# Recognition of an archaeal CRM domain by a minibinder

The target is a CRM domain-containing protein from a Thorarchaeota archaeon. Its binding site combines the N-terminal helices, the loop between them and neighboring strands, with a further helix at the edge.

Target sequence: MDRAASHELSKMKEPDLRRISIVWHETAMMQIGKAGITDGLVKEAKRLLKSHKYIKVRALRSSRANASKEVLFKELCRQAGATLVGVRGNTAVIYKL

Starting minibinder, 71 residues: SVSVRDIVEYLRKFLEKKRGEEKFELYAEAKSYQLLKYAKSKEQRRELVRRFKEVMKEFGIDWKVSEELVQ

Computed backbone of the complex, before any changes:
């Protein structure tokens, strides 16, 4: 790996895995419902990420009228500027540092 | 710019450093999603996911990620 590539990749802030582990065991802070990824939902996600950095999100069964949970989590992250930690069942943990 | 090879090598070095730590799988998964942000195209993102699965399997991790999540 050349020096420039190593430097660029090292710029990424490391997520706090202790916090992530805790967040996985907490109640989801927000849910994706029947309306899918709305501007209001994105605004709420941004607000929560600013305050908490790490949040758990649940995709309710009704959200599947819009798209698969995977597509919904990806789109939420894209619009909120968040990074996905992982997906477990109908939930995901996302963060923004 | 950062190549697919560079990104995959970075993940491998990261996993070598984190091997044996509690929550190793969480480290591996979170780092992999973070590194996917460097993909320049759908094709590169697919290649990275494929390569990341191979690397993670070398470390005993069966990374289950759907195509829909990473496209």
């Amino acid at each position: 790996m050349d020096r420039a590539a190593s430097h660029e990749l090292s710029k990424m802030k490391e997520p706090d895995l202790r916090r992530i582990s805790i967040v996985w065991h907490e109640t989801a802070m927000m849910q994706i419902g029947k309306a899918g990824i709305t501007d209001g939902l994105v605004k709420e996600a941004k607000r929560l990420l600013k305050s908490h950095k790490y949040i758990k999100v649940r995709a309710l069964r009704s959200s599947r009228a819009n798209a698969s949970k995977e597509v919904l989590f990806k789109e939420l992250c894209r619009q909120a500027g968040a990074t996905l930690v992982g997906v477990r069942g109908n939930t995901a943990v996302i963060y923004k540092l | 710019s950062v190549s697919v090879r560079d990104i995959v090598e970075y993940l491998r070095k990261f996993l070598e450093k984190k091997r044996g730590e509690e929550k190793f799988e969480l480290y591996a998964e979170a780092k992999s999603y973070q590194l996917l942000k460097y993909a320049k195209s759908k094709e590169q993102r697919r290649e990275l996911v494929r390569r990341f699965k191979e690397v993670m399997k070398e470390f005993g991790i069966d990374w289950k990620v759907s195509e829909e999540l990473v496209q």

None of these binders has been made or assayed; structures and outcomes alike are computed. Each mutant is compared with the parent, the best design so far, and its changes carry forward only if it becomes the new parent.

## The rim of the interface

For the D6I/K23N mutant, predicted binding persists about unchanged. Binder Asp6, in the first helix, lies near the like-charged target Asp2. Isoleucine removes that pairing and still touches target Ala5, while binder Asn23 keeps the lysine's hydrogen bond to target Ser21. Relieving the apparent repulsion brings no net gain in this combination.

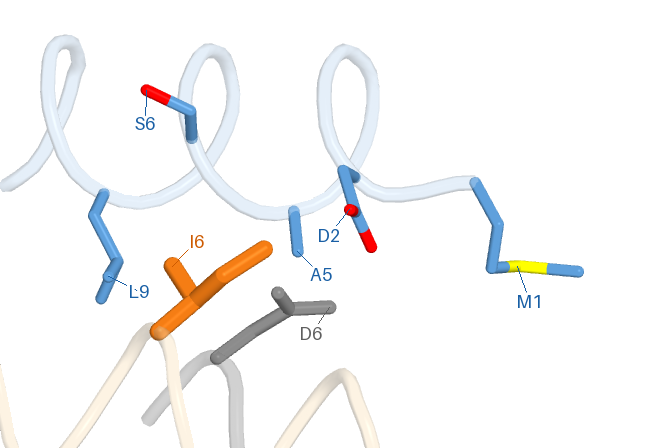
D6I beside target Met1, Asp2 and Ala5, with the old side chain gray, the new one orange and target residues blue. The close-ups each come from a single predicted structure, whose polar contacts are dashed; the text goes by what most predictions agree on, which may be fewer bonds.

With E68A and L69D in place, computed binding stays roughly level. In the binder's tail, Ala68 gives up a hydrogen bond to target Ser68. Binder Asp69 loses the leucine's contacts with target Leu84 and Val87 but remains against target Glu70. The lost contacts seem to contribute little.

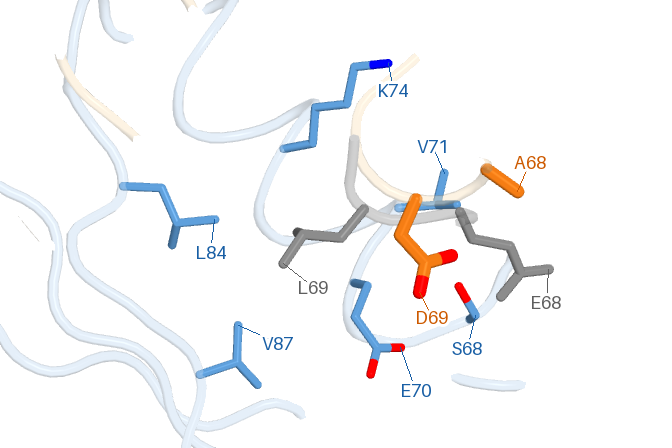
L69D and E68A with target Ser68, Glu70, Lys74, Leu84 and Val87.

## The second helix, between target loop and strands

The K31M/Y33G mutant is predicted to be a weaker binder than the parent. Binder Lys31 forms a salt bridge with target Glu14, and binder Tyr33 rests on target Leu84, Val85 and Gly86. With both replaced, the binder cannot be placed reliably. Glycine removes the ring and may loosen the helix, though this pair does not separate the two changes.

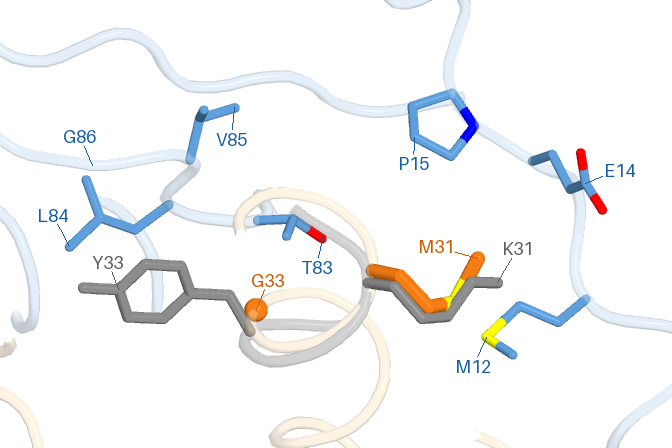
Y33G and K31M with target Glu14, Leu84, Val85 and Gly86.

Modelled binding with I7R and A30G worsens. In the parent, binder Ile7 only grazes target Leu9, as binder Ala30 does target Leu17 and Val85. Such light contacts hardly explain why the mutant lacks a dependable binding mode. A charge in nonpolar surroundings or a glycine in mid-helix may disturb the binder's own fold.

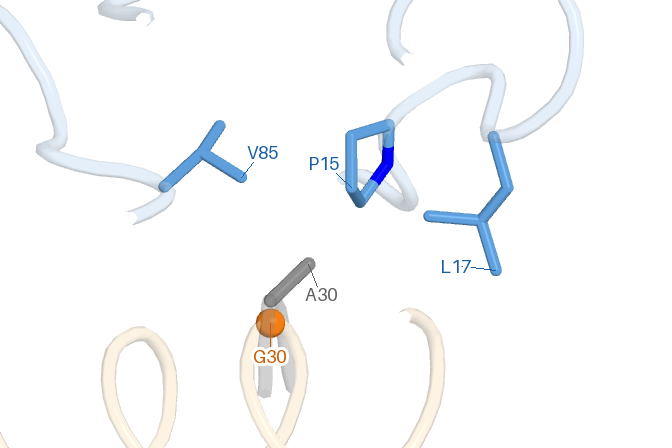
A30G near target Pro15, Leu17 and Val85.

The I7Q/K31Y/Y33I mutant looks, in prediction, like a worse binder than the parent. It removes the charge that pairs with target Glu14, replaces the ring lying on target Leu84 and Val85, and makes binder position 7 polar. No trustworthy complex emerges to show which matters most.

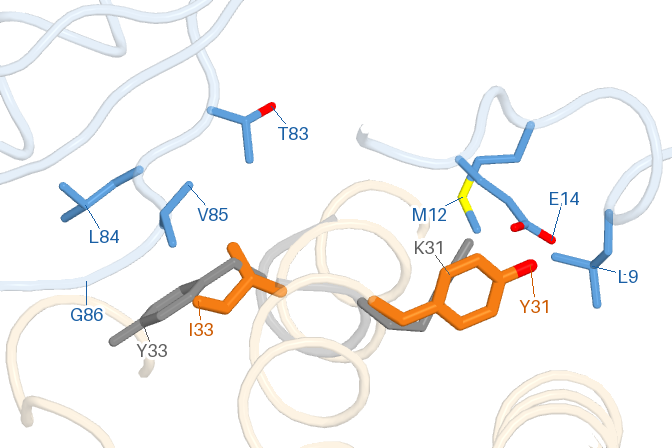
Y33I and K31Y with target Met12, Glu14, Leu84 and Val85.

With A30I and K37G installed, the binder is expected to prove about equivalent to the parent. Binder Ile30 reaches target Pro15 and Val85, where alanine makes only glancing contact with the site, and binder Gln34 gains a hydrogen bond to target Tyr95. Binder Gly37 loses the hydrogen bond to target Thr83. A gain and a loss may cancel, or both may be small.

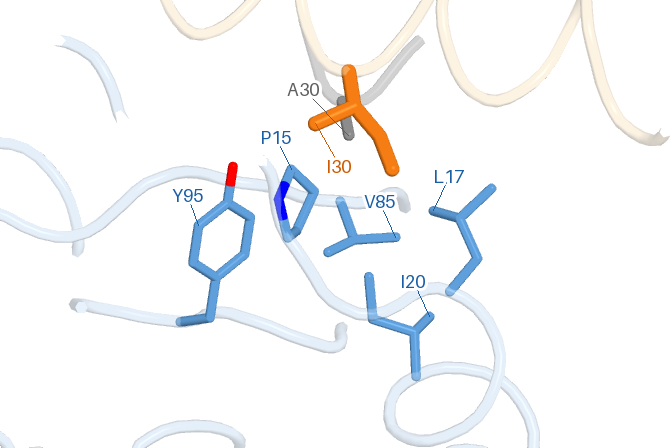
A30I among target Pro15, Leu17, Val85 and Tyr95.

For the K37N/Y38K mutant, binding is predicted to remain much the same. Binder Asn37 preserves the hydrogen bond to target Thr83. Binder Lys38 loses the tyrosine's bond to the backbone of target Glu8 but still lies against target Leu9 and Met12, so its aliphatic stem may stand in for the ring.

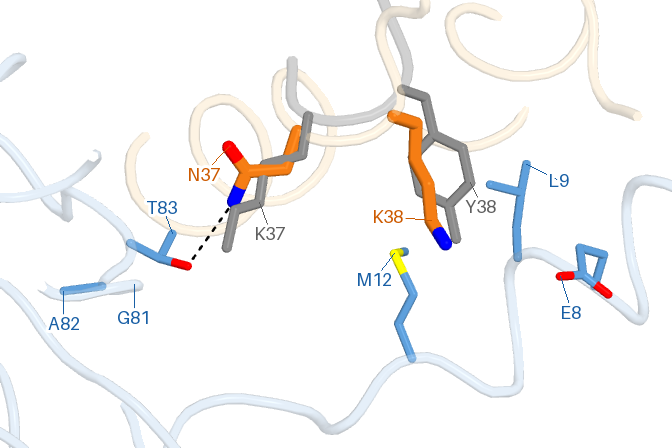
Y38K and K37N with target Glu8, Leu9, Met12 and Thr83.

With D6A, Y33Q and K37H in place, predicted binding falls, and the binder's position becomes uncertain. In the parent, binder Asp6 touches target Met1 and Ala5, binder Tyr33 covers the strand around target Val85, and binder Lys37 bonds to target Thr83. Since positions 6 and 37 tolerate other substitutions, losing the aromatic ring is a plausible cause.

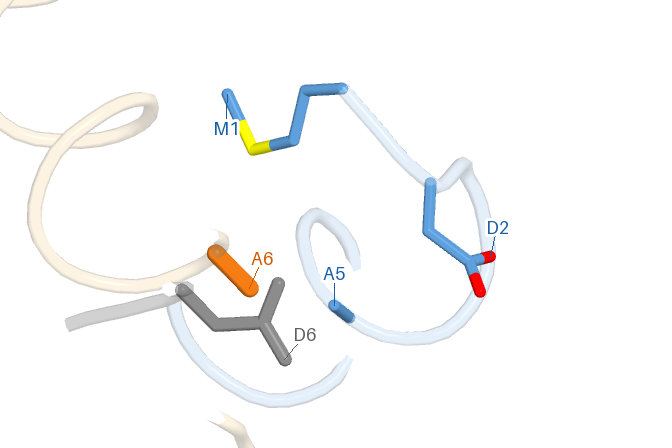
D6A beside target Met1, Asp2 and Ala5.

## The target's N-terminal helices and their connecting loop

The F14V/E29V/K31M mutant is predicted to be the stronger binder, and it becomes the parent. Binder Met31 trades the salt bridge for packing against target Met12 and Glu14, and binder Tyr27 now hydrogen-bonds to that glutamate. Binder Lys23 and Leu26 also settle against target Leu17, although binder Tyr38 leaves target Met12. The two valines, like the residues they replace, make little or no target contact.

A flexible nonpolar side chain plausibly suits the target's methionine, but the valines could help indirectly. The result also points to Y33G as the likelier liability in the earlier K31M/Y33G pair.

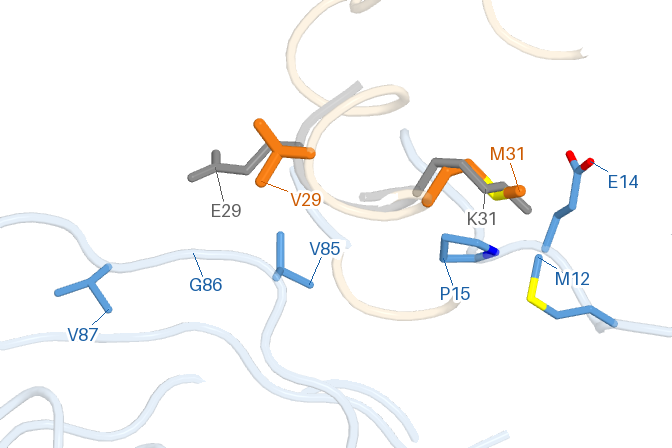
K31M and E29V with target Met12, Glu14, Pro15 and Val85.

Computed binding with V2W, L26V and K37S worsens sharply, leaving no credible bound arrangement. In the parent, binder Val2 fits among target Ala5, Glu8 and Leu9, binder Leu26 meets target Leu17 and Ile20, and binder Lys37 bonds to target Thr83. Tryptophan may be too bulky for the first site and valine too short for the second.

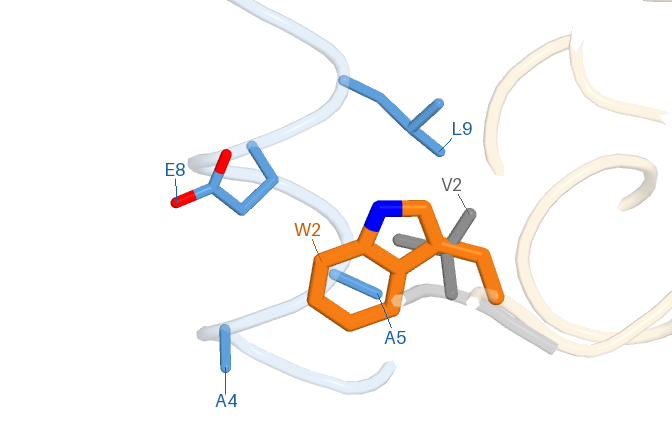
V2W against target Ala4, Ala5, Glu8 and Leu9.

The D6S/Q34E/K37M mutant looks like a worse binder than the parent, with an unreliable predicted complex. Binder Gln34 lies against target Met12 and hydrogen-bonds to target Tyr95 and the backbone of target Lys13. Glutamate has a similar shape but is charged and lacks the amide's donor group, which could break this network. The other changes put contacts with target Met1, Ala5 and Thr83 at risk.

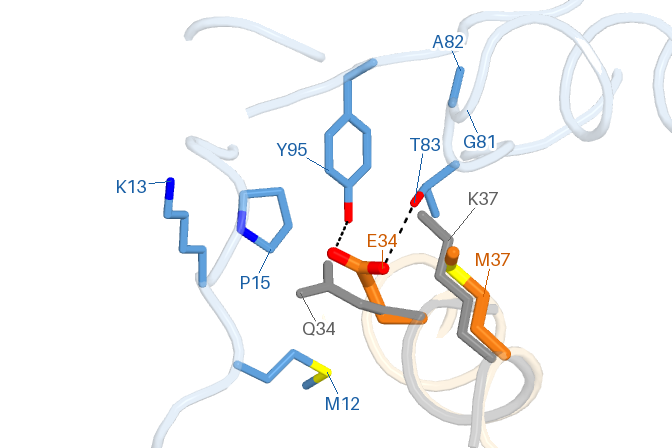
Q34E and K37M with target Met12, Lys13, Thr83 and Tyr95.

With Y10E and Q34E installed, the binder is expected to prove inferior, and again its placement is unresolved. Binder Tyr10 covers target Met1, Leu9 and Ser10, a largely nonpolar patch that seems ill suited to a carboxylate. Two setbacks sharing Q34E suggest that the amide matters, although neither isolates it.

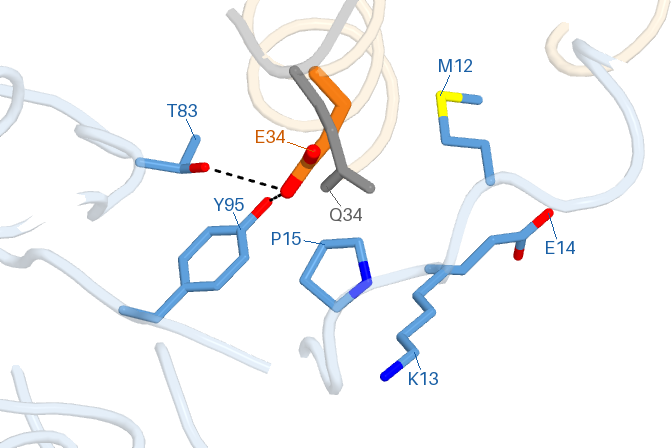
Q34E among target Met12, Lys13, Glu14 and Tyr95.

## The nonpolar center and its flanks

For the A30L/K37H mutant, predicted binding improves greatly, and both changes carry forward. Binder Ala30 only brushes target Pro15, whereas Leu30 spans target Pro15, Val85 and Tyr95, linking loop and strands. Binder Gln34 adds packing with target Tyr95, and binder Ser66 gains a hydrogen bond to target Lys74, while contacts with target Ile20 and Leu84 are among those lost.

Binder His37 gives up the bond to target Thr83 and scarcely meets the target, so leucine filling the central space is the likelier source of the gain. The level result with Ile30 could reflect its different branching, its accompanying glycine or its different parent.

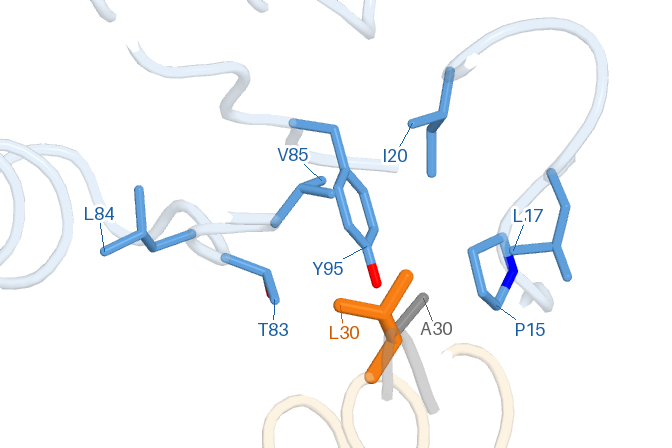
A30L among target Pro15, Leu17, Val85 and Tyr95.

With Y10F and L69D in place, modelled binding rises, and this mutant becomes the parent. Binder Phe10 keeps the contacts with target Met1, Leu9 and Ser10 without the hydroxyl. Binder Leu69 has no steady partner by this stage, whereas Asp69 forms a salt bridge with target Lys74. The earlier L69D mutant sacrifices leucine contacts and forms no such bridge, which may explain the difference, though Phe10 may also contribute.

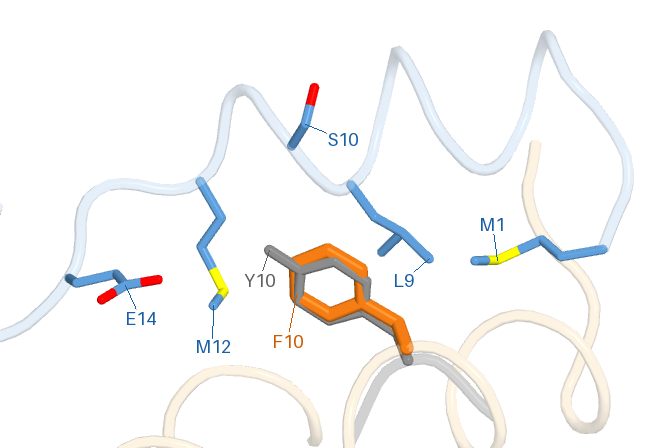
Y10F beside target Met1, Leu9 and Ser10.

The L30Y/Q34V mutant is predicted to be by far the weaker binder, with no convincing fit to the target. Tyrosine may overfill the space that binder Leu30 occupies among target Pro15, Val85 and Tyr95. Valine's side chain cannot supply the hydrogen bonds of binder Gln34 to target Lys13 and Tyr95. Either change, or both, could account for the loss.

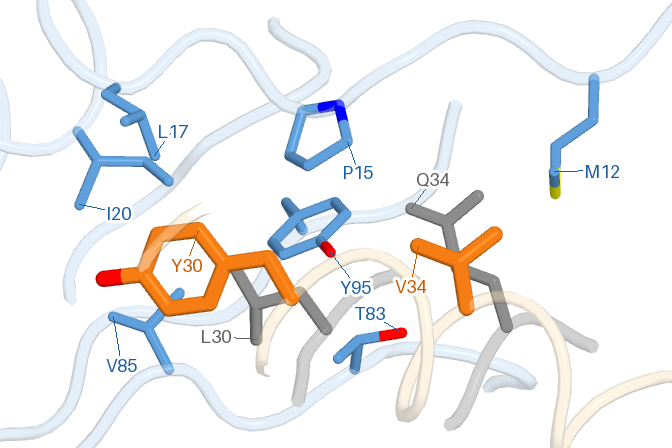
L30Y and Q34V with target Met12, Pro15, Val85 and Tyr95.

With F10Y and M31R installed, the binder is expected to prove inferior to the parent. Binder Tyr10 keeps the ring's contacts and adds target Met12. Binder Arg31 leaves that methionine, touches target Pro15 and forms a salt bridge with target Glu14. Despite some new packing elsewhere, binder Leu30 loses target Val85, and the hydrogen bonds to target Ser21 and Tyr95 disappear. The salt bridge apparently does not repay these losses, though the restored hydroxyl may share the blame.

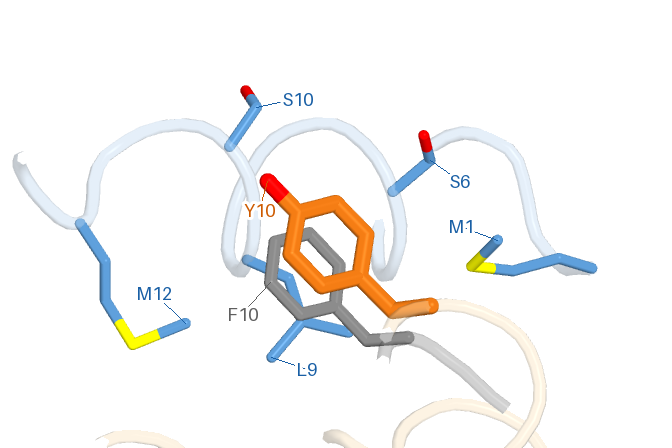
F10Y beside target Met1, Leu9, Ser10 and Met12.

## The interface as a whole

The best design carries Y10F, F14V, E29V, A30L, K31M, K37H and L69D. It is predicted to bind far better than the starting design, with a confidently modelled interface.

Final sequence: SVSVRDIVEFLRKVLEKKRGEEKFELYAVLMSYQLLHYAKSKEQRRELVRRFKEVMKEFGIDWKVSEEDVQ

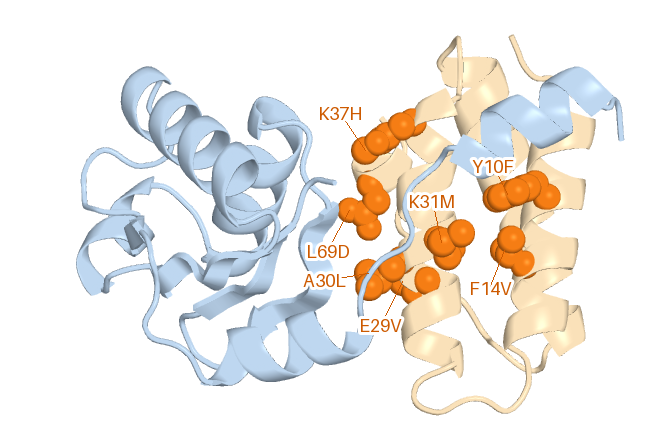
The final complex, with the target pale blue, the binder pale orange and side chains that differ from the start as orange spheres.

The predictions favor a second helix with a largely nonpolar center: binder Leu30 against target Pro15, Val85 and Tyr95, and binder Met31 and Leu35 against target Met12. Beside them, binder Gln34 supplies a neutral amide for target Tyr95 and the Lys13 backbone. The target's N-terminal region is met by a small binder Val2 and aromatic Phe10 and Tyr38, and target Leu17 by binder Leu26. At the rim, the favored design pairs binder Lys23, Tyr27 and Asp69 with target Ser21, Glu14 and Lys74, respectively. Binder position 37 accepts varied side chains.

Because every mutant combines changes, the cautions are inferences. The predictions disfavor glycine or tyrosine at binder position 30, loss of the amide at 34, a return to positive charge at 31, an acid at 10, polar residues at 7, and bulk at 2 combined with a shorter side chain at 26. They also argue against replacing binder Tyr33, although it has no steady target contact in the final complex.